# Design review: a nanobody against an actinomycete A/B barrel domain protein

The surface this binder covers is mostly helical, with a neighbouring strand along one side. It is a mixed patch: small alanines and glutamines in the middle, charged side chains towards the edges, and an exposed tryptophan on the strand. The target is a stress-response A/B barrel domain-containing protein from Actinomycetes, and the binder is a nanobody. Everything below is computed, not measured: models generated each interface, and the effects on binding were predicted by scoring those models.

Target sequence: MITHIALFKLKDGIERSSPSVVEAEKFARAVGSHVPELVDWRVGWNMVDRDISYDFAVIGVLPDLAALEKYQANAFHQESVQKWREISDWVVADLEDS

Starting nanobody sequence: EVQLVESGGGLVQAGGSLRLSCAASGFTFSRAFLTWYRQAPGKEREWVAAITPYSVTDYADSVKGRFTISRDNSKNTVYLQMNSLKPEDTAVYYCNVGVDYRRVGPKFYWGQGTQVTVSS

Predicted starting complex, target first:
Amino acid sequence: MITHIALFKLKDGIERSSPSVVEAEKFARAVGSHVPELVDWRVGWNMVDRDISYDFAVIGVLPDLAALEKYQANAFHQESVQKWREISDWVVADLEDS
Amino acid sequence: EVQLVESGGGLVQAGGSLRLSCAASGFTFSRAFLTWYRQAPGKEREWVAAITPYSVTDYADSVKGRFTISRDNSKNTVYLQMNSLKPEDTAVYYCNVGVDYRRVGPKFYWGQGTQVTVSS
């Protein structure tokens, strides 16, 4: 099992309430139902405001590396990524669950 | 500087074939995600096919079985083989690359597009 984690930080001057962010959030929340390889999908906004906090997170669980590649190639996921590209920067980690 | 140059478009009769090429430079091609999009007049740009660095592919339902995406890392080129072309395949076809940047995520770059016209 692989746990995929992405942490997003909105670019300067972009408000959480803006139409572009509302749109990107809708896509991110829908990824779990559009990518059949995902075993689990969680997303959410940061609720604790620290200097080290990111703004939005996604967590996906995939059975193996082949499934991760299919997730990366998936059309709906790629559309979500392009929307988040416009409004944010992010970091990723992929954890192997033993 | 990231550059993408599409070629291979043209006019073709329905049922015919075309092979599109996208020559790439300015990034590590072997690590890149490559995607073909198309845009018909008066319509939104539509995702067509994608290929990962490990040659895992996916296709829009409308082109499955007719179109094949492939890559040649030695030539820094991605291809779209289009068979059994239909008039509804008429569009400008765009090559797109996602290039990963540490602590930023992917940035997306577009080619100029190549016109494909399928006549009946």

Residues are numbered sequentially along each chain shown, not by an antibody scheme.

On the target, the helical part of the site runs from Leu65 to Arg85 and the strand part from Ser88 to Val91. In the starting model, the binder's CDR2 covered Glu69, Lys70 and Ala73, with Thr52 hydrogen-bonded to Glu69. Phe33 in CDR1 lay against Gln72. The framework residues Tyr37 and Trp47 reached Gln82 and Ala75. CDR3 covered the other end: the backbones of Val104 and Pro106 hydrogen-bonded to Arg85, Val104 also paired backbone to backbone with Trp90, and Phe108 sat against Val81, Gln82 and Arg85.

Each step below was built on the best design so far, called the parent.

## 1. Phe33 to Trp, Asp58 to Gly, Pro106 to Lys

This step changed one residue in each CDR. Together the changes were predicted to destabilize the complex severely, so the starting design remained the parent. Phe33 had covered the target's Gln72, Asp58 had rested on Ala73, and Pro106 had covered Trp90 while its backbone bonded to Arg85. The variant gave no reliable model, so its new contacts cannot be read. One plausible factor is charge, since Lys106 would bring a positive side chain towards the positive Arg85. The three changes cannot be separated.

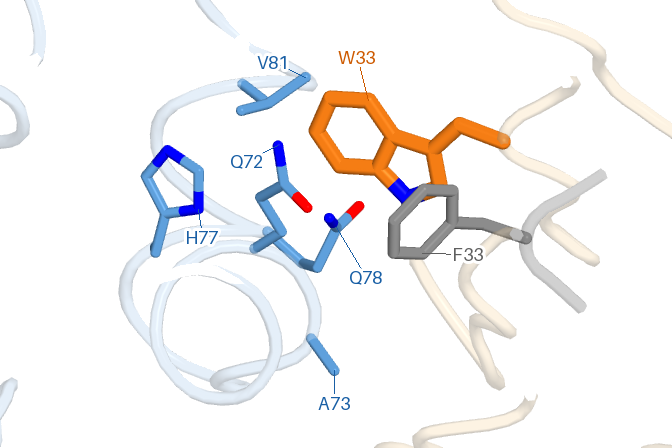
Phe33 to Trp in CDR1, near target residues Gln72, Ala73 and Gln78; the old side chain is gray, the new one orange and the target's residues blue. Only one of the repeated predictions is pictured each time, with dashes for its possible hydrogen bonds; the discussion ignores those that don't recur across predictions.

## 2. Tyr54 to Arg

Here a single CDR2 residue changed. The variant was a better predicted binder than the parent and took its place. Tyr54 had lain against the target's Glu69, and Arg54 stayed on the same residue, while the neighbouring Thr52 settled more closely against it too. The likely reason is charge: arginine is positive and glutamate negative, so the new side chain suits this spot better than a neutral tyrosine. As the only change, it can be given the credit within the prediction.

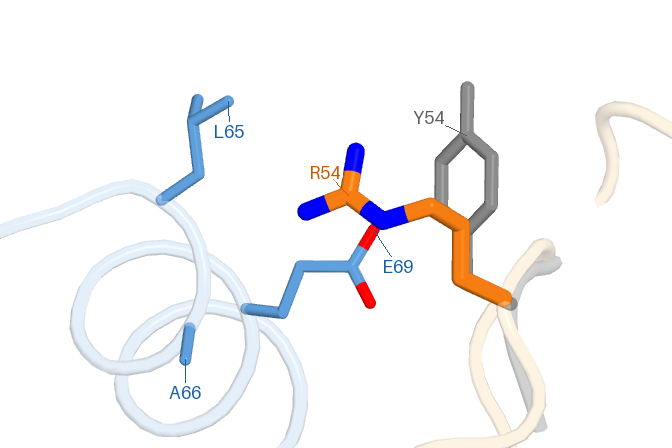
Tyr54 to Arg in CDR2, beside target residues Leu65, Ala66 and Glu69.

## 3. Phe33 to Ser, Ala50 to Lys, Pro106 to Ile

Again all three CDRs were altered. The combination was predicted to be highly damaging, and the Arg54 design stayed as the parent. Phe33 had covered Gln72, Ala50 had only grazed Ala73 and Gln78, and Pro106 had held its place by Trp90 and Arg85. No dependable pose came back for the variant. Serine is much smaller than phenylalanine and polar, so it probably could not replace the cover over Gln72, though the other two changes may have mattered as much.

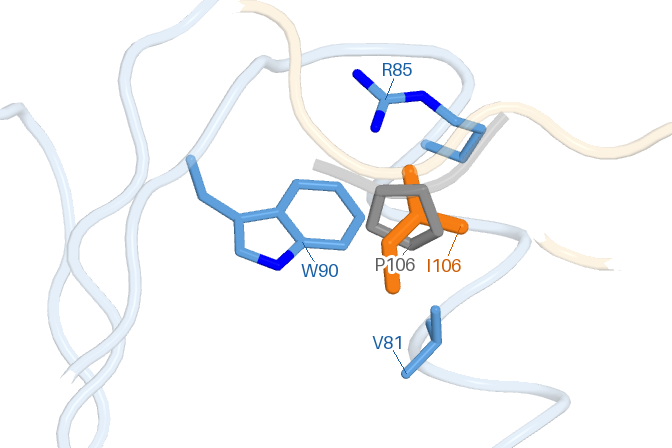
Pro106 to Ile in CDR3, laid onto the earlier design's pose, with target residues Val81, Arg85 and Trp90.

## 4. Phe108 to His

This step made one change, near the end of CDR3. The modelled interface deteriorated sharply, and the parent was kept. Phe108 had rested against Val81, Gln82 and the side chain of Arg85 on the target's helix. The histidine variant yielded no trustworthy pose. Histidine is smaller and more polar than phenylalanine, which probably makes it a weaker partner for Val81. Because nothing else changed, the predicted loss belongs to this position.

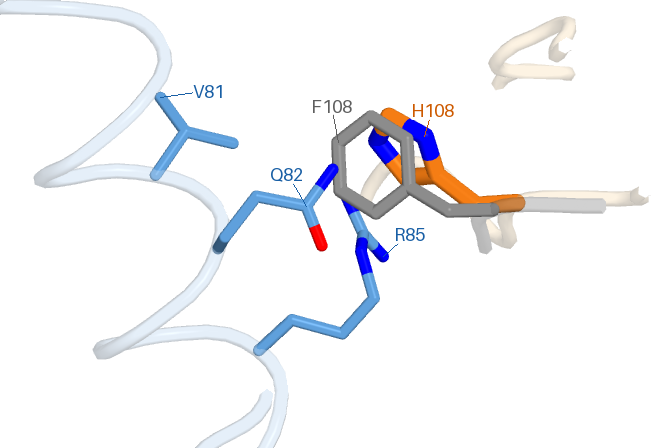
Phe108 to His in CDR3, facing target residues Val81, Gln82 and Arg85.

## 5. Phe33 to Asn, Asp58 to Gly, Pro106 to Thr

These changes fell on the same three positions as in step 1, with different residues at two of them. The result was a far poorer predicted binder, and the parent did not change. Phe33 had covered Gln72, Asp58 now only skimmed Ala73 and Asn74, and Pro106 had kept its contacts with Arg85 and Trp90. Once more the model of the variant was too uncertain to interpret. Asparagine and threonine are both more polar than the residues they replaced, which may have cost hydrophobic cover at both ends of the site.

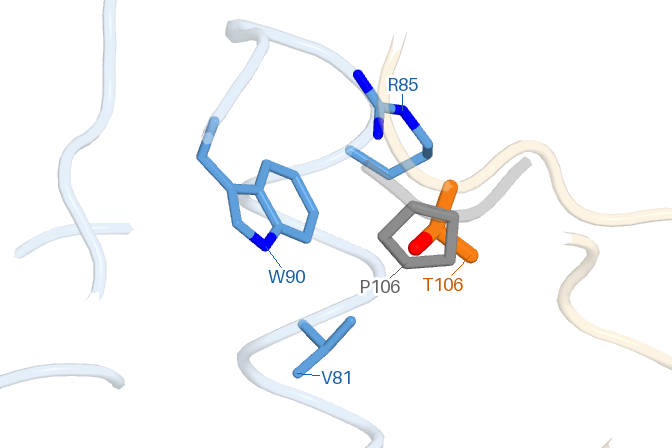
Pro106 to Thr in CDR3, laid onto the earlier design's pose, with target residues Val81, Arg85 and Trp90.

## 6. Thr57 to Ala, Asp58 to Ser, Val104 to Ala

Two neighbouring CDR2 residues and one in CDR3 were changed. The set was predicted to destabilize the complex by a wide margin, leaving the parent in place. Thr57 had hydrogen-bonded to Lys70 through its backbone, Asp58 had made only a marginal contact, and Val104 had lain against Asp89 besides its backbone bonds to Arg85 and Trp90. The variant had no settled pose. Alanine keeps a backbone but has a smaller side chain, so reduced cover at position 104 is a possible cause, not a proven one.

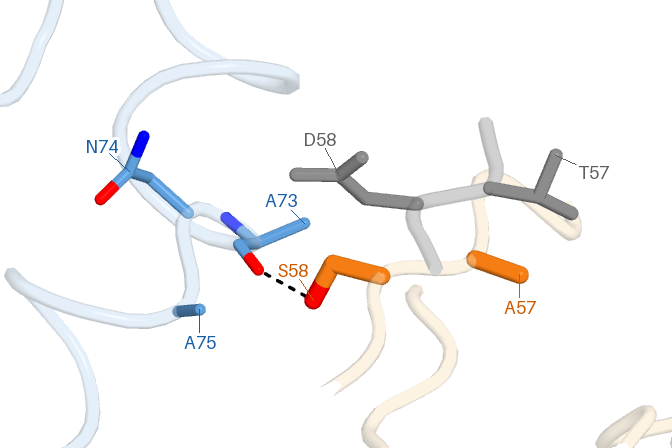
Thr57 to Ala and Asp58 to Ser in CDR2, near target residues Ala73, Asn74 and Ala75.

## 7. Phe33 to Ile, Asp58 to Pro, Val104 to Thr

One residue in each CDR was changed. The trio was predicted to stabilize the complex, and this design became the new parent. Ile33 covered both Gln72 and Ala73, and Pro58 rested firmly on Ala73, where Asp58 had scarcely reached. Thr104 lost the contact with Asp89 but kept both backbone bonds, to Arg85 and Trp90. Arg54 also gained contact with Leu65 and a backbone hydrogen bond to Glu69, while Thr57 lost its bond to Lys70. Better nonpolar cover of Ala73 is a reasonable explanation, but no variant isolates any of the three changes.

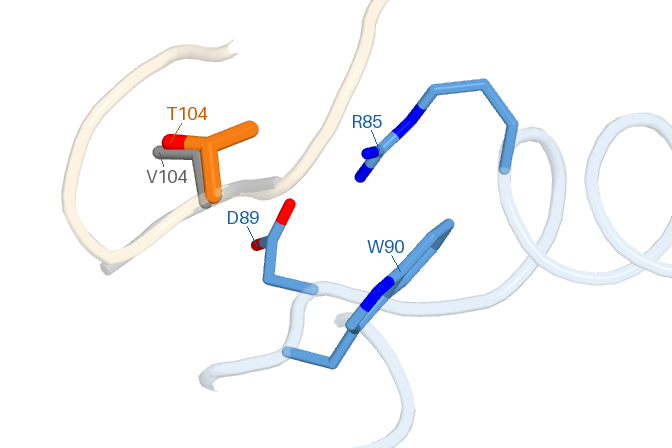
Val104 to Thr in CDR3, beside target residues Arg85, Asp89 and Trp90.

## 8. Pro53 to Ala, Val56 to Ile, Phe108 to Leu

Two CDR2 changes were joined by one in CDR3. The combination was a much poorer predicted binder, so the parent held. This time the contacts could be read. Ala53 grazed Glu69 just as Pro53 had, and Ile56 kept Lys70 and added Ala66. Leu108 stayed on Gln82 and Arg85 but lost Val81. Leucine is hydrophobic but lacks phenylalanine's aromatic ring, which may explain part of the loss. The contacts alone do not account for so large a drop.

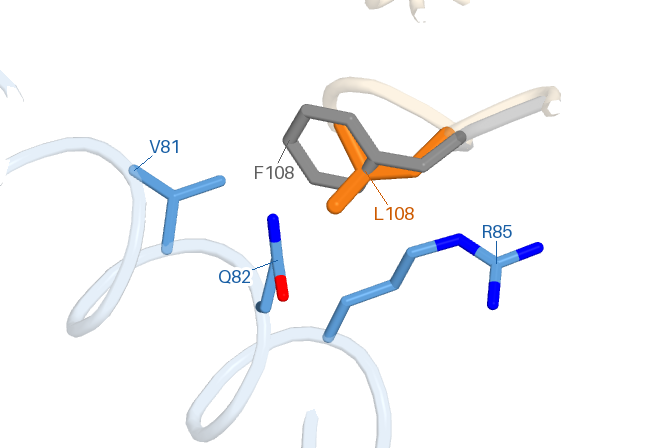
Phe108 to Leu in CDR3, against target residues Val81, Gln82 and Arg85.

## 9. Lys107 to Glu

A single CDR3 residue had its charge reversed. The change was predicted to be tolerated, with binding about level with the parent, which was retained. Lys107 had only skimmed the target's Arg85; Glu107 lay against it and formed a salt bridge, as opposite charges would be expected to do. Elsewhere, Ile33 lost its contact with Ala73. That loss may have offset the gain.

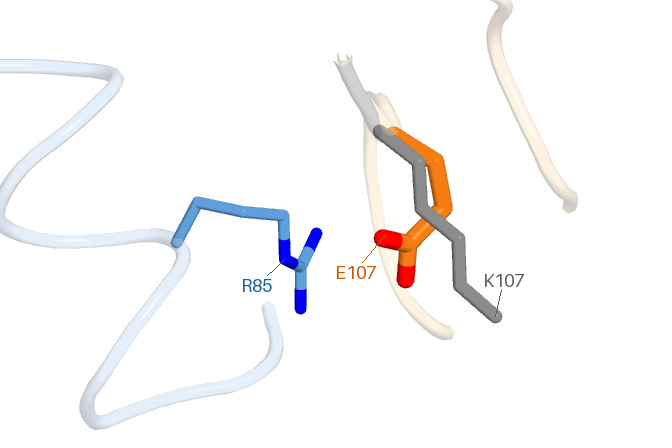
Lys107 to Glu in CDR3, next to target residue Arg85.

## 10. Thr52 to Ile, Pro53 to Leu, Val56 to Ile

All three changes sat in CDR2. Together they were predicted to be severely damaging, and the parent stayed. Thr52 had touched Glu69 and hydrogen-bonded to it, Pro53 had brushed the same residue, and Val56 had rested on Lys70. The variant's pose could not be trusted. Isoleucine's side chain cannot hydrogen-bond, so losing the Thr52 bond to Glu69 is a likely contributor, though the step does not isolate it.

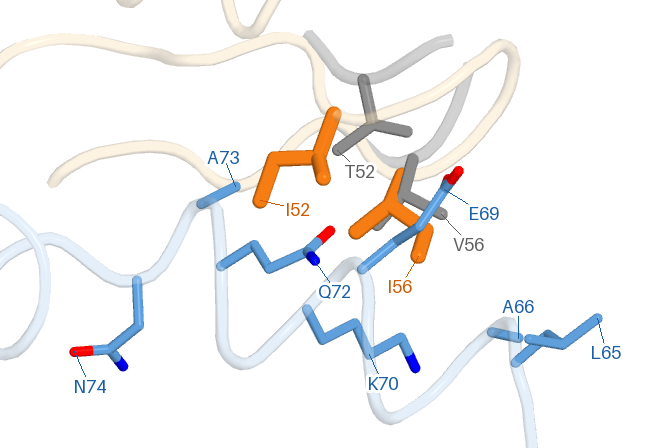
Thr52 to Ile and Val56 to Ile in CDR2, laid onto the earlier design's pose, with target residues Glu69, Lys70 and Ala73.

## 11. Arg103 to His

This step changed one residue early in the CDR3 contact region. It gave a poorer predicted binder, and the parent was kept. Both Arg103 and His103 made only light contact with Asp89, Trp90 and Val91 on the strand. Tyr37 even gained a hydrogen bond to Gln78. The listed contacts therefore do not explain the decline.

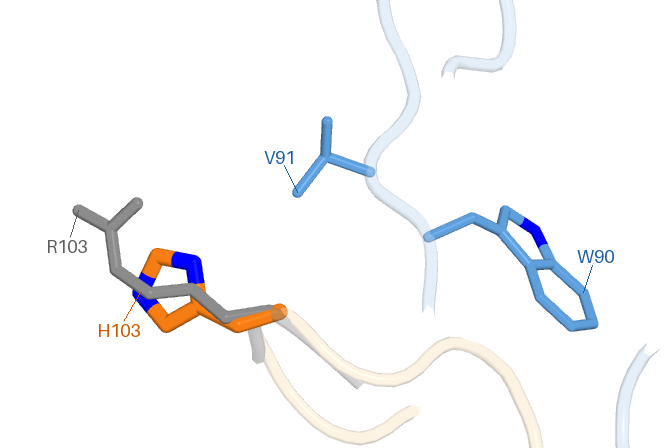
Arg103 to His in CDR3, near target residues Trp90 and Val91.

## 12. Ala50 to Arg, Pro58 to Arg, Thr104 to Ile

Two CDR2 residues and one CDR3 residue were changed. The modelled interface worsened greatly, and the parent went forward unaltered. Ala50 had lightly touched Ala73, Pro58 had covered the same alanine, and Thr104 had held its backbone bonds to Arg85 and Trp90. No believable pose emerged. Two long, charged arginines in place of small, nonpolar residues are a poor match for Ala73, which may be the main problem.

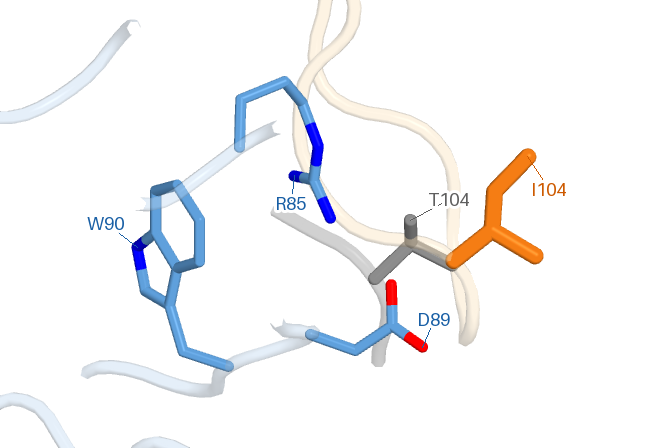
Thr104 to Ile in CDR3, laid onto the earlier design's pose, with target residues Arg85, Asp89 and Trp90.

## 13. Thr52 to Tyr, Val56 to Glu, Gly105 to Val

Here two CDR2 changes were paired with one in CDR3. The set was predicted to weaken binding drastically, so the parent remained. Thr52 had bonded to Glu69, Val56 had rested on Lys70, and Gly105 had lightly touched Arg85 and Trp90. The variant could not be placed with confidence. Glu56 would have charge opposite to Lys70, so charge at that position does not explain the result. The added bulk at 52 and 105 is a more likely cause.

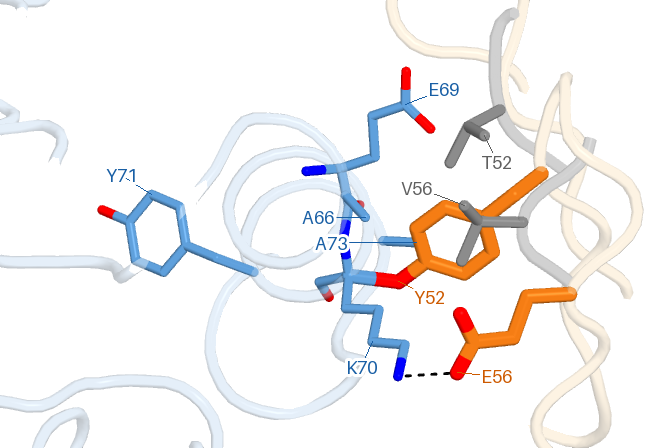
Thr52 to Tyr and Val56 to Glu in CDR2, near target residues Glu69, Lys70 and Ala73.

## 14. Gly98 to Pro, Arg103 to His, Lys107 to Glu

All three changes lay in CDR3, two of them already seen alone. The combination was predicted to be advantageous and became the new parent. Position 98 had no steady contact with the target before or after. His103 still made only light contact with the strand, Glu107 formed its salt bridge with Arg85, and Tyr37 gained a hydrogen bond to Gln78. Alone, His103 had been unfavorable and Glu107 neutral, so the gain probably depends on Pro98 or on the combination. Pro98 was never tried by itself, and the contacts do not settle the matter.

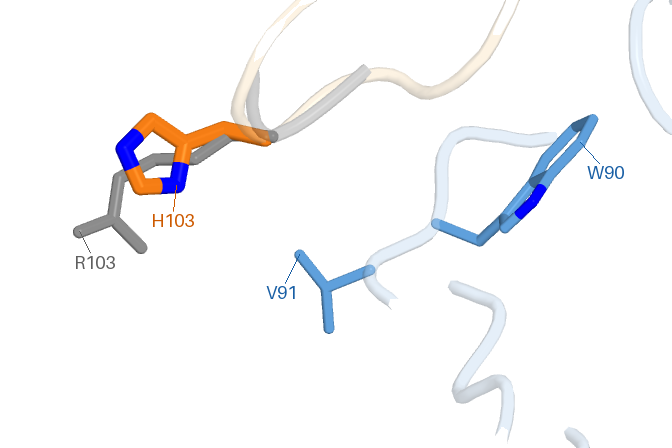
Arg103 to His in CDR3, near target residues Trp90 and Val91.

## 15. Arg54 to Ser, Pro58 to Gly, Pro106 to Arg

Two CDR2 residues and one in CDR3 were replaced. The result was predicted to be strongly destabilizing, and the parent was not displaced. Arg54 had contacted Leu65 and formed a salt bridge with Glu69, Pro58 had covered Ala73, and Pro106 had sat by Trp90 and Arg85. The new model offered no firm pose. Serine carries no charge and cannot replace that salt bridge, a probable part of the loss.

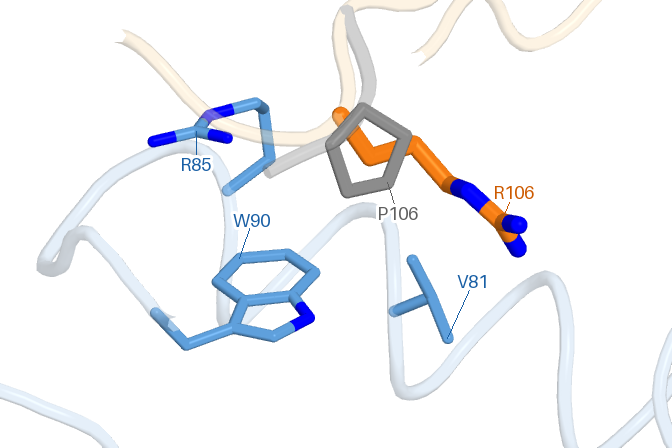
Pro106 to Arg in CDR3, laid onto the earlier design's pose, with target residues Val81, Arg85 and Trp90.

## 16. Ile33 to Tyr, Thr35 to Arg, Thr104 to Phe

Two CDR1 residues changed along with one in CDR3. The trio was a far worse predicted binder, and the parent stood. Ile33 had covered Gln72 and Ala73, Thr35 had hydrogen-bonded to Gln78, and Thr104 had contacted Asp89 while its backbone bonded to Arg85 and Trp90. The variant's interface was left unresolved. All three replacements are considerably larger, so crowding is a fair inference, but the blame cannot be divided.

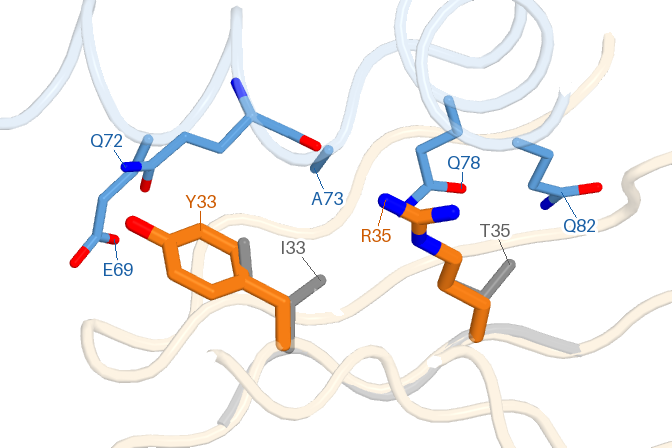
Ile33 to Tyr and Thr35 to Arg in CDR1, laid onto the earlier design's pose, with target residues Gln72, Ala73 and Gln78.

## 17. Thr35 to Leu, Pro58 to Ile, Phe108 to His

This step altered one residue in each CDR. The changes were predicted to be very damaging, and the parent was retained. Leu35 lost the hydrogen bond to Gln78, as expected of a nonpolar side chain. Ile58 kept Ala73 and added Lys70. His108 bonded to Gln78 but gave up Val81 and Gln82, although Pro106 picked up Val81. Tyr37 lost its bonds to Gln78 and Gln82, and Trp47 lost its bond to Gln78. The new contacts apparently did not make up for that disrupted polar network.

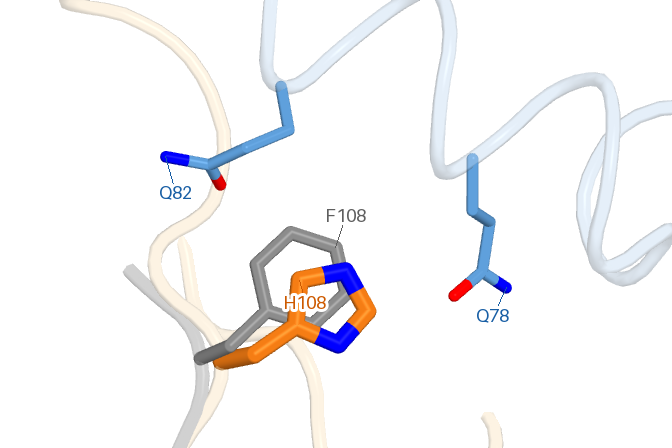
Phe108 to His in CDR3, with the old binder laid onto the new pose, near target residues Gln78 and Gln82.

## The best design

The design from step 14 finished as the best, with a predicted improvement over the start that was large. It carries Ile33, Arg54, Pro58, Pro98, Thr104, His103 and Glu107, and its modelled interface is a confident one.

Final nanobody sequence: EVQLVESGGGLVQAGGSLRLSCAASGFTFSRAILTWYRQAPGKEREWVAAITPRSVTPYADSVKGRFTISRDNSKNTVYLQMNSLKPEDTAVYYCNVPVDYRHTGPEFYWGQGTQVTVSS

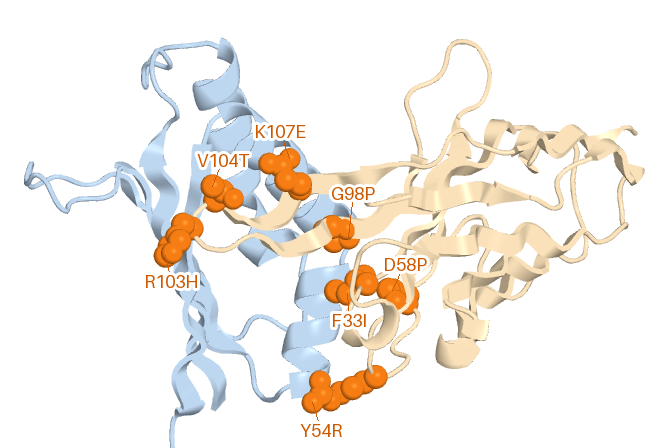
The whole final complex, with the target pale blue, the binder pale orange and the side chains that differ from the start shown as orange spheres.

## What this target wants from a binder

The predictions favor matching the character of each part of the site. At the Glu69 end, they favor a positive side chain at position 54: arginine helped on its own, and the step that removed it failed. Thr52 beside it is best kept small and able to hydrogen-bond, since isoleucine and tyrosine both appeared only in failing sets.

Over Gln72 and Ala73, the best design uses compact, nonpolar residues, Ile33 and Pro58. Tryptophan, tyrosine, serine and asparagine at 33, and glycine, serine, arginine and isoleucine at 58, all came in steps that fell far behind. Those steps held other changes too, so the preference is suggestive. Long positive side chains at position 50 are also best avoided, with the same reservation.

In the middle, the predictions favor keeping the polar group formed by Thr35, Tyr37 and Trp47 around Gln78 and Gln82.

At the Arg85 and Trp90 end, Phe108 has the clearest support: histidine alone was highly damaging, and leucine did poorly in company. Pro106 is worth keeping, as every step that replaced it failed, though never by itself. At 104, threonine served in the best design and valine in the start, while alanine, isoleucine and phenylalanine appeared only in failing sets. A negative residue at 107 suits Arg85 but gave no clear gain alone. His103 is favored only alongside Pro98 and Glu107, so those three are best carried together until they are tested apart.